The target was a bacterial carbohydrate-binding domain-containing protein, or possibly one domain of it.

Target sequence: MRAIISCSSDTGGGPRPLKYRVHRLAEAMPIDGNWDKPQWQKVAPLEIKNFMGEKPEHFPKAQAKVLYDDKYIYVIFRVEDQYVRAVAKEYHGEVWKDSCVEFFFTPGEDVSLGYFNLEVNCGGTALFHFQKIPRKDARSIDVADMEQIEIAHSLPKVVEPEITMPTTWTIEYRLPIGVLEKYGQVIRPAPGVVWRANFYKCGDDTSHPHWLTWSVIDKPEPDFHLPQFFGVLEFTQ

Starting minibinder sequence: MSNKENLQKAKEEHGAEYLYVLGQAFLDYLKSKNPEEEEKIEAFKKAIDENPDDAEAIAEAILAALEASGQDPEKEHPTKE

A model of the two together, with the target as the first chain:
Amino acid sequence: MRAIISCSSDTGGGPRPLKYRVHRLAEAMPIDGNWDKPQWQKVAPLEIKNFMGEKPEHFPKAQAKVLYDDKYIYVIFRVEDQYVRAVAKEYHGEVWKDSCVEFFFTPGEDVSLGYFNLEVNCGGTALFHFQKIPRKDARSIDVADMEQIEIAHSLPKVVEPEITMPTTWTIEYRLPIGVLEKYGQVIRPAPGVVWRANFYKCGDDTSHPHWLTWSVIDKPEPDFHLPQFFGVLEFTQ
Amino acid sequence: MSNKENLQKAKEEHGAEYLYVLGQAFLDYLKSKNPEEEEKIEAFKKAIDENPDDAEAIAEAILAALEASGQDPEKEHPTKE
């Protein structure tokens, strides 16, 4: 994807970043992909429903919810989809080519700290990088650290050939804050802390490619690696 | 292609394992669109779980759910027989 570097004209008139309040998880929960379990039921979802340039013909309904505690960030996605594949099955594989959900975040308010991109296809296979200069200095998170991320997925690890009927699928994970601290500076979640983040849904090699975002990216062509457009996660009680 | 035609094609081209995945994911879609029908949809999901190696039984359960839901009408390409 080609990035177009713009001066000043992108900074003054762009859309306001969306804000999502992240509440503290009061009690332990299993990571099982169940969108309807009690811990998630009262959590308001965010909607991954914005796009860059032309509206894609396939426009899946993608939602996420986030909670936190002293040790973990918890994320669940639910996608009402139709063109669904998962063929990448190795850590750091080309998961964005599959039906994929993504969480990009700076663990603090200042995006110059760098950002993590956690990308998980519908089969639960993950790619996870940390970078300060988009697409130039990405570090892959070590596999041993990746293995500390508990991931649940409602579809099997491999979905091939592509499903072309309506499907709903979920991805849920808990992300150890301690893993993040091995790679970059982290402002640990607590009431009043702010992180910058975005959430995405894509499927670059599905039969109906699409690139959806939670917070608006004001660009004419798809590019997820634009931390200046990240929305705001506000941690609360 | 209609969901009924896609199901028929999948039944002809693939075995029970693929149909099981497709069926469970489609039933989850129906549940997301029709939360008031959850009990009926869960019954279809259980029927598939009882016969996970029987492609014909799985396809029949998916077709019955498709017809009962009305959410994805069969008439998009009415009969070519």
């Amino acid at each position: 994807m080609r990035a177009i570097i713009s001066c000043s004209s992108d900074t003054g008139g762009g859309p306001r970043p969306l804000k999502y309040r992240v509440h503290r998880l009061a009690e332990a929960m299993p990571i099982d992909g169940n969108w309807d379990k009690p811990q998630w039921q009262k959590v308001a979802p965010l909607e991954i429903k914005n796009f860059m340039g032309e509206k894609p013909e396939h426009f899946p309904k993608a939602q996420a919810k986030v909670l936190y505690d002293d040790k973990y960030i918890y994320v669940i996605f639910r996608v009402e989809d139709q063109y669904v594949r998962a063929v990448a099955k190795e850590y750091h594989g080309e998961v964005w080519k599959d039906s994929c959900v993504e969480f990009f975040f700076t663990p603090g308010e200042d995006v110059s700290l760098g950002y993590f991109n956690l990308e998980v296809n519908c089969g639960g296979t993950a790619l996870f990088h940390f970078q300060k200069i988009p697409r130039k200095d990405a570090r892959s998170i070590d596999v041993a650290d990746m293995e500390q991320i508990e991931i649940a997925h409602s579809l099997p690890k491999v979905v091939e050939p592509e499903i072309t009927m309506p499907t709903t699928w979920t991805i849920e994970y808990r992300l150890p804050i301690g893993v993040l601290e091995k790679y970059g500076q982290v402002i640990r979640p607590a009431p009043g802390v702010v992180w910058r983040a975005n959430f995405y849904k894509c499927g670059d090699d599905t039969s109906h490619p699409h690139w959806l975002t939670w917070s608006v990216i004001d660009k004419p062509e798809p590019d997820f690696h634009l931390p200046q457009f990240f929305g705001v996660l506000e941690f609360t009680q | 292609m209609s969901n009924k035609e896609n199901l028929q094609k999948a039944k002809e081209e693939h075995g029970a394992e693929y149909l099981y995945v497709l069926g469970q994911a489609f039933l989850d879609y129906l549940k997301s669109k029709n939360p008031e029908e959850e009990e009926k949809i869960e019954a279809f999901k259980k029927a598939i779980d009882e016969n996970p190696d029987d492609a014909e039984a799985i396809a029949e359960a998916i077709l019955a759910a498709l017809e009962a839901s009305g959410q994805d009408p069969e008439k998009e390409h009415p009969t070519k027989e």

All structures and binding effects described here were predicted by computation, and none was measured.

The first mutant carried Y18→T, in helix 2 of the binder. Y18 had packed against target P161 and hydrogen-bonded to the backbone of target E162. The mutant was predicted to bind far worse than the starting design, which remained the current lead. No reliable complex was obtained. Threonine was probably too short to reach this target loop as the tyrosine ring and hydroxyl had.

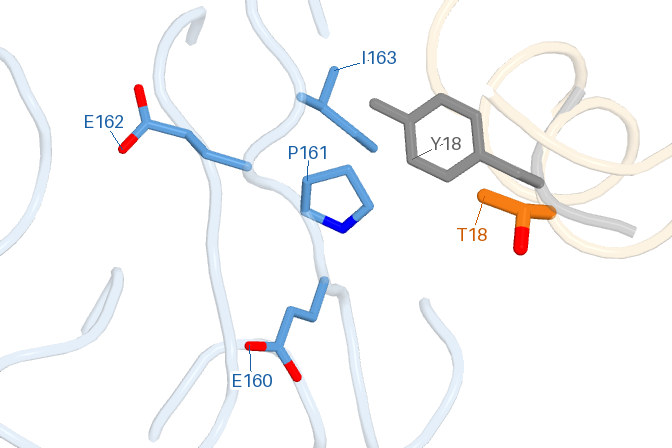
Y18→T laid onto the earlier design's pose near target E160, P161, E162 and I163, with the old side chain in gray, the new one in orange and target residues in blue. Only one of the repeated predictions is pictured each time, with dashes for its possible hydrogen bonds; the text counts only contacts that most of the models share.

A25→P altered a helix 2 residue that lay against target T167 and shared a backbone-to-backbone hydrogen bond with target T168. By the model, this mutant was much less likely to bind, and it was dropped. Its position on the target was uncertain. Proline lacks an amide hydrogen and distorts helices, so it may have disrupted the close approach of the two backbones.

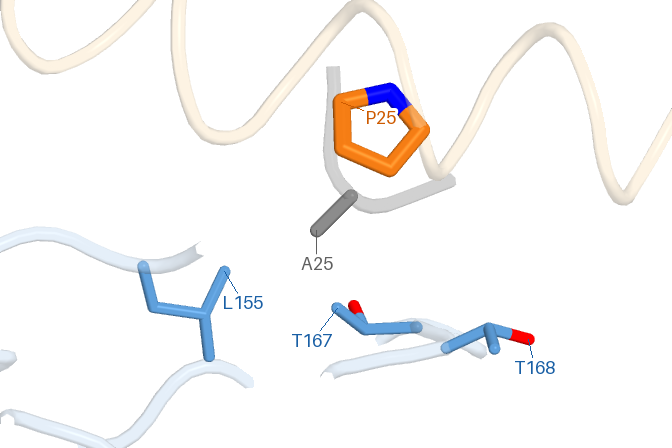
A25→P with target L155, T167 and T168.

Y29→F removed the hydroxyl from a helix 2 tyrosine that rested on target E80, P166 and T167. The mutant was predicted to bind much worse and was not kept. F29 still met target P166 and T167, but neither it nor binder S32 packed against target E80 any longer. The hydroxyl apparently helped seat this part of the helix against the glutamate.

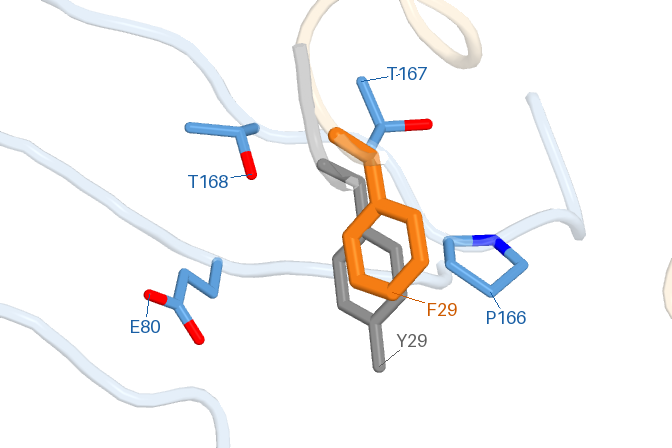
Y29→F with target E80, P166, T167 and T168.

A25→V added bulk to the alanine that adjoined target T167 and bonded to the backbone of target T168. The result was far less likely to bind, by the model, and the starting design stayed in place. No dependable pose emerged. Together with the proline result, this suggested that the site needed a small residue suited to a helix.

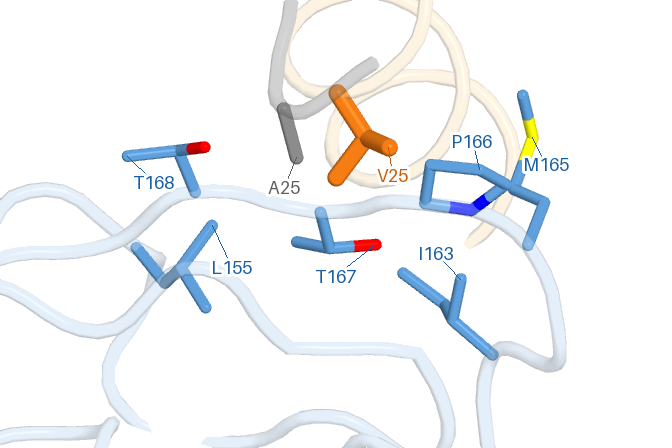
A25→V with target L155, I163, M165, P166, T167 and T168.

In L22→W, the helix 2 leucine that contacted target M165 gave way to a large aromatic residue. This mutant was predicted to bind far worse and was discarded. The model could not place it with confidence. Although tryptophan is also hydrophobic, its rigid rings may not have fitted the space that leucine filled.

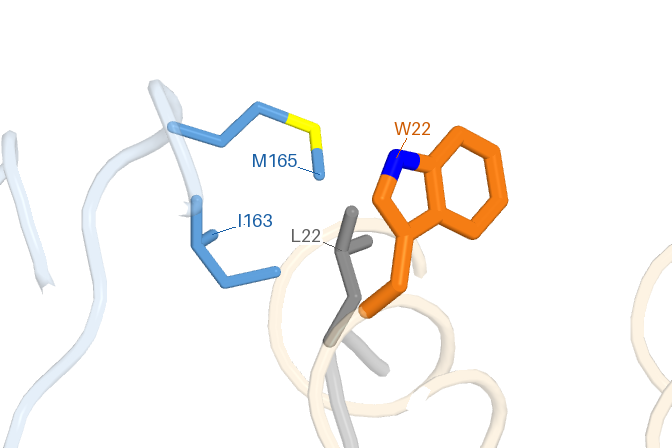
L22→W with target I163 and M165.

The next mutant combined V21→K, L22→K and Y29→W in helix 2. The original residues had touched target P156, target M165, and target E80, P166 and T167, respectively. The combination was much less likely to bind, by the model, and was rejected. It gave no trustworthy pose. Charged lysines plausibly suited the nonpolar surface poorly, and tryptophan could not reproduce the tyrosine hydroxyl, but the individual effects could not be separated.

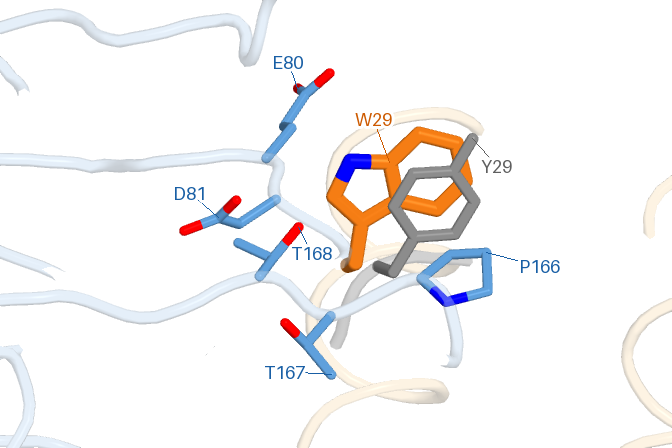
Y29→W laid onto the earlier design's pose near target E80, D81, P166, T167 and T168.

E42→A replaced a helix 3 glutamate that had no stable contact with the target. The mutant was predicted to bind better and became the current lead. A42 made no stable contact either, but the pose shifted. Binder N3 left target P166 to hydrogen-bond with target T164 and pack against target M165. Binder K9 took over from H14 against target P161, and binder N6 lost its bond to the backbone of target T164. Any benefit was presumably indirect, as the contacts did not explain it.

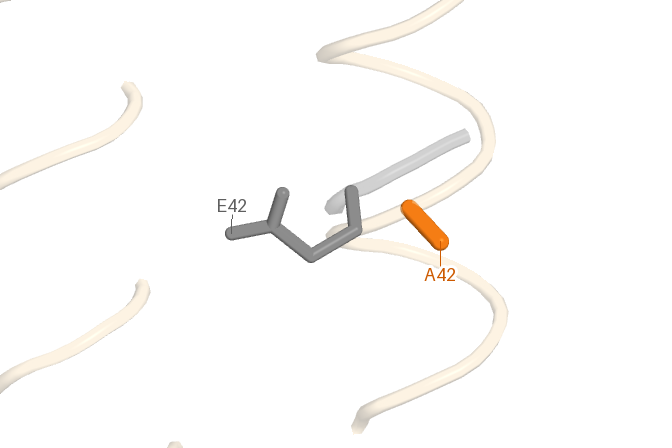
E42→A, with the old binder laid onto the new pose and no target residue near enough to draw.

A10→V, Y29→G and E74→L were then made together. A10, in helix 1, had grazed target P161, Y29 had lain on target E80 and P166, and the loop residue E74 had no lasting contact. The mutant was predicted to bind far worse than the current lead and was set aside. V10 remained peripheral, L74 reached target T164, and G29 only brushed target P166, T167 and T168. Binder F26 and S32 gained contacts, but Y18 lost its hold on target V159 and the backbone of target E160. Removal of the ring at position 29 was a likely contributor, given that position's earlier sensitivity.

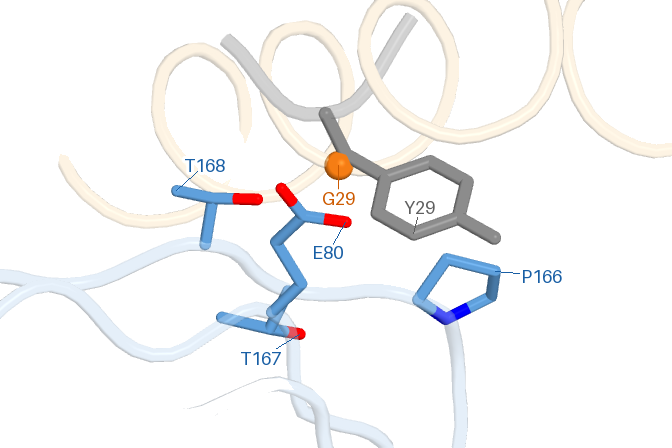
Y29→G with target E80, P166, T167 and T168.

Another helix 2 mutant carried Y18→Q, A25→R and S32→D. Y18 had covered target P156 and V159 and bonded to the backbone of target E160. A25 had paired with the backbone of target T168, while S32 lay just within reach of target R78, E80 and T168. By the model, binding was far less likely, so the current lead stood. No convincing complex formed. Loss of the aromatic ring, crowding at position 25 and a negative charge beside target E80 could each have contributed.

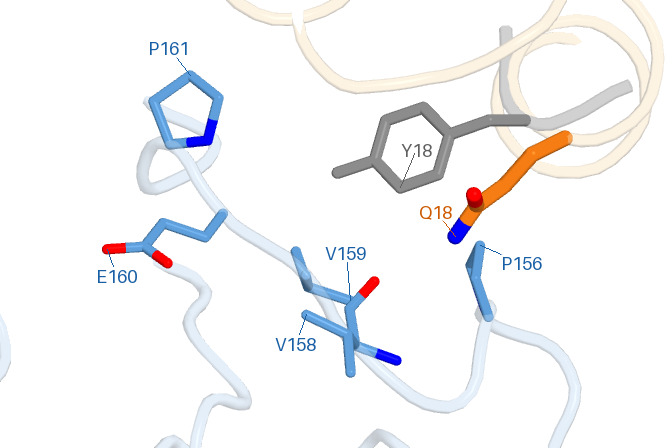
Y18→Q laid onto the earlier design's pose near target P156, V158, V159, E160 and P161.

L66→P changed a helix 4 leucine that packed against target M165. This mutant was predicted to bind much worse and was not retained. P66 had no consistent target contact. Binder N6 exchanged its hydrogen bond with target T164 for contacts with target P161 and the E162 backbone, and binder N3 bonded to the backbone of target T164. Proline probably both uncovered the methionine and disturbed helix 4.

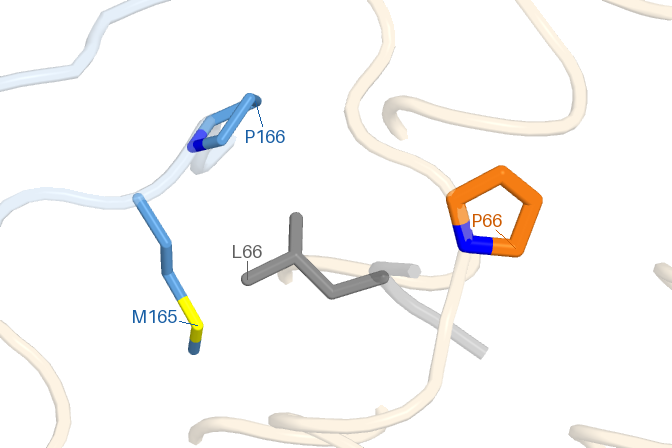
L66→P with target M165 and P166.

L66→M placed a different side chain at the same contact with target M165. The mutant was about as likely to bind as the current lead, by the model, and did not displace it. M66 preserved the contact, binder L22 joined it, and binder H77 met target Y83. Binder N6 traded target T164 for the backbone of target E162. A flexible hydrophobic residue of similar size appeared to be an adequate substitute for leucine.

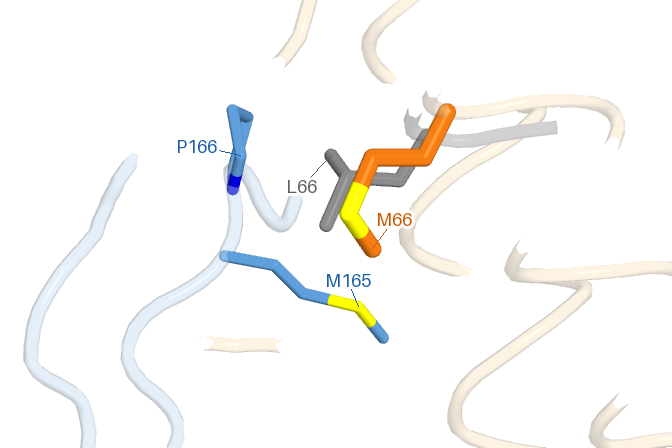
L66→M with target M165 and P166.

D28→Y replaced a helix 2 aspartate that sat against target T168. The mutant was predicted to bind better and was adopted as the current lead. Y28 kept that contact, packed against target R78, and hydrogen-bonded to target D36 and R78. Binder F26 also gained contact with target M165. Tyrosine probably suited the site because its ring could lie along the arginine while its hydroxyl reached polar partners beyond the range of aspartate.

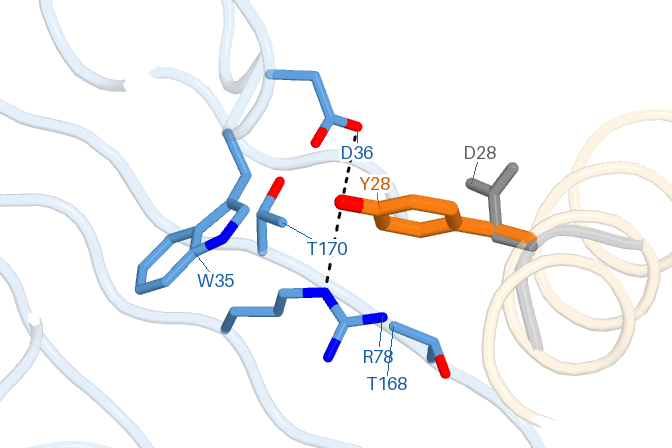
D28→Y with target W35, D36, R78, T168 and T170.

E13→L, V21→I and K33→R followed as a set. E13, in helix 1, had skimmed target E160 and P161. In helix 2, V21 had packed against target L155 and P156, and K33 had formed a salt bridge with target E80. The model found this mutant more likely to bind, and all three replacements passed into the current lead. L13 stayed marginal, I21 kept the same partners, and R33 added packing to the salt bridge. Contacts of binder F26 with target M165 and binder P73 with target Q82 disappeared. Fuller packing or removal of a negative charge near target E160 may have helped, but no replacement was tested alone.

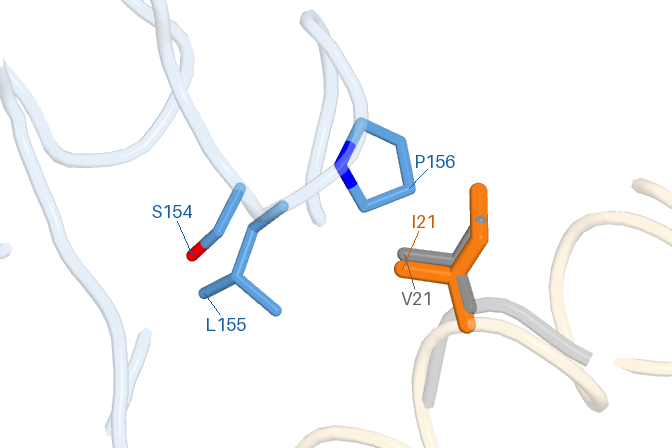
V21→I with target S154, L155 and P156.

K9→R, S32→F and L66→F were also combined. K9, in helix 1, had rested on target P161, S32 had hydrogen-bonded to target R78 and E80, and L66 had contacted target M165. The mutant was predicted to bind far worse, leaving the current lead unchanged. R9 kept its contact, F66 touched target M165 and P166, and binder F26 regained target M165. F32 lay against target R78 but could form neither hydrogen bond. That loss may have outweighed the added packing, although the other replacements could also have been responsible.

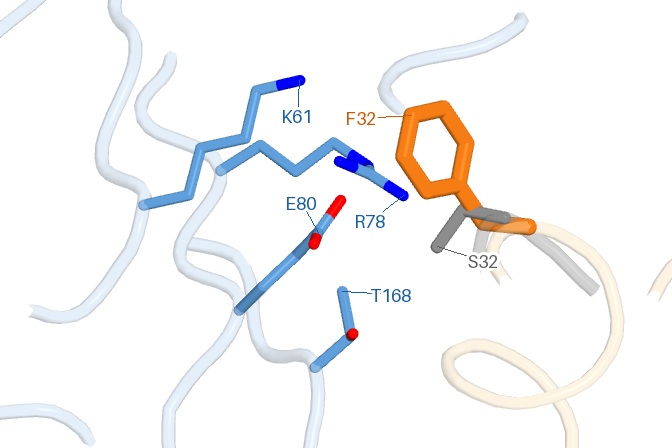
S32→F with target K61, R78, E80 and T168.

N6→D, I62→V and L66→K changed a helix 1 residue that hydrogen-bonded to target T164 and two helix 4 residues that packed against target M165. By the model, this mutant was much less likely to bind, and it was not carried forward. D6 kept its bond and added bonds to the backbone of target T164 and M165. However, V62 scarcely reached target M165, and K66 made no persistent contact. Binder L7 and S32 gained packing, while N3 lost its bond to target T164 and Y18 lost target V159 and E160. Reduced hydrophobic cover of the methionine by helix 4 was a plausible cause, though it was not isolated.

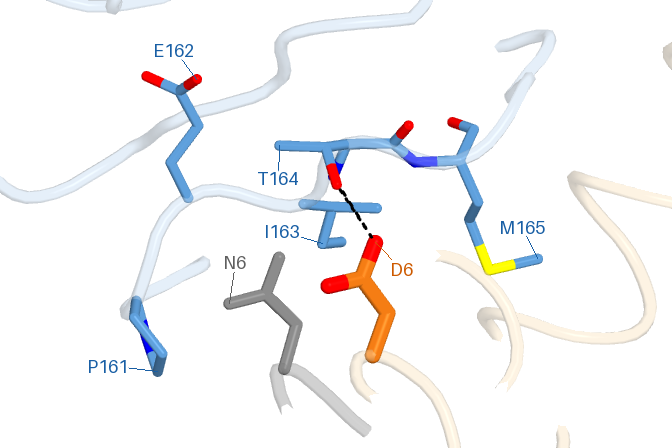
N6→D with target P161, E162, I163, T164 and M165.

The best design overall carried E13→L, V21→I, D28→Y, K33→R and E42→A. It was predicted to bind far better than the starting design, and its interface was modelled with confidence.

Final sequence: MSNKENLQKAKELHGAEYLYILGQAFLYYLKSRNPEEEEKIAAFKKAIDENPDDAEAIAEAILAALEASGQDPEKEHPTKE

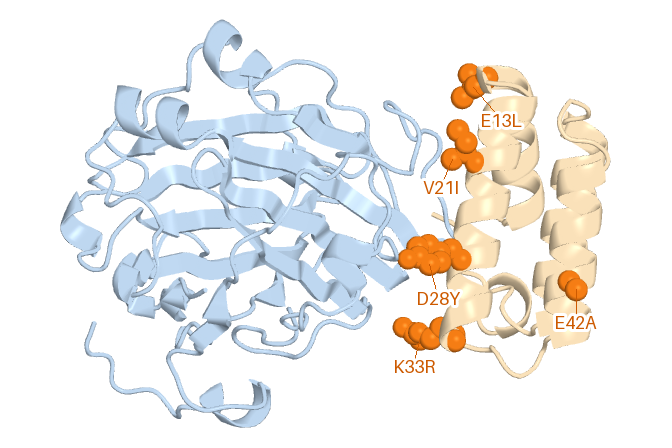
The final complex, with the target in pale blue, the binder in pale orange and side chains that differ from the start as orange spheres.

The predictions favored a binder whose helix 2 spanned the target's L155–P166 loop and the adjacent strands. Its nonpolar face used Y18 against target P156 and V159, with a hydrogen bond to the E160 backbone, and I21, L22 and F26 against target L155 and P156, I163, and P166, respectively. A small alanine at position 25 allowed backbone pairing with target T168. The charged patch of target D36, R78 and E80 was best served by tyrosines at binder positions 28 and 29, a small hydrogen-bonding residue at 32 and a positive residue at 33. Binder N3 and N6 supplied hydrogen bonds to target T164, while target M165 was covered by I62 and a medium-sized hydrophobic residue at 66, either leucine or methionine.

The predictions disfavored proline at binder positions 25 and 66, added bulk at 22 or 25, and loss of the tyrosine at 18 or 29, where even Y29→F was costly. Less directly, the combined mutants argued against lysine on the nonpolar face and against acidic or bulky residues at 32.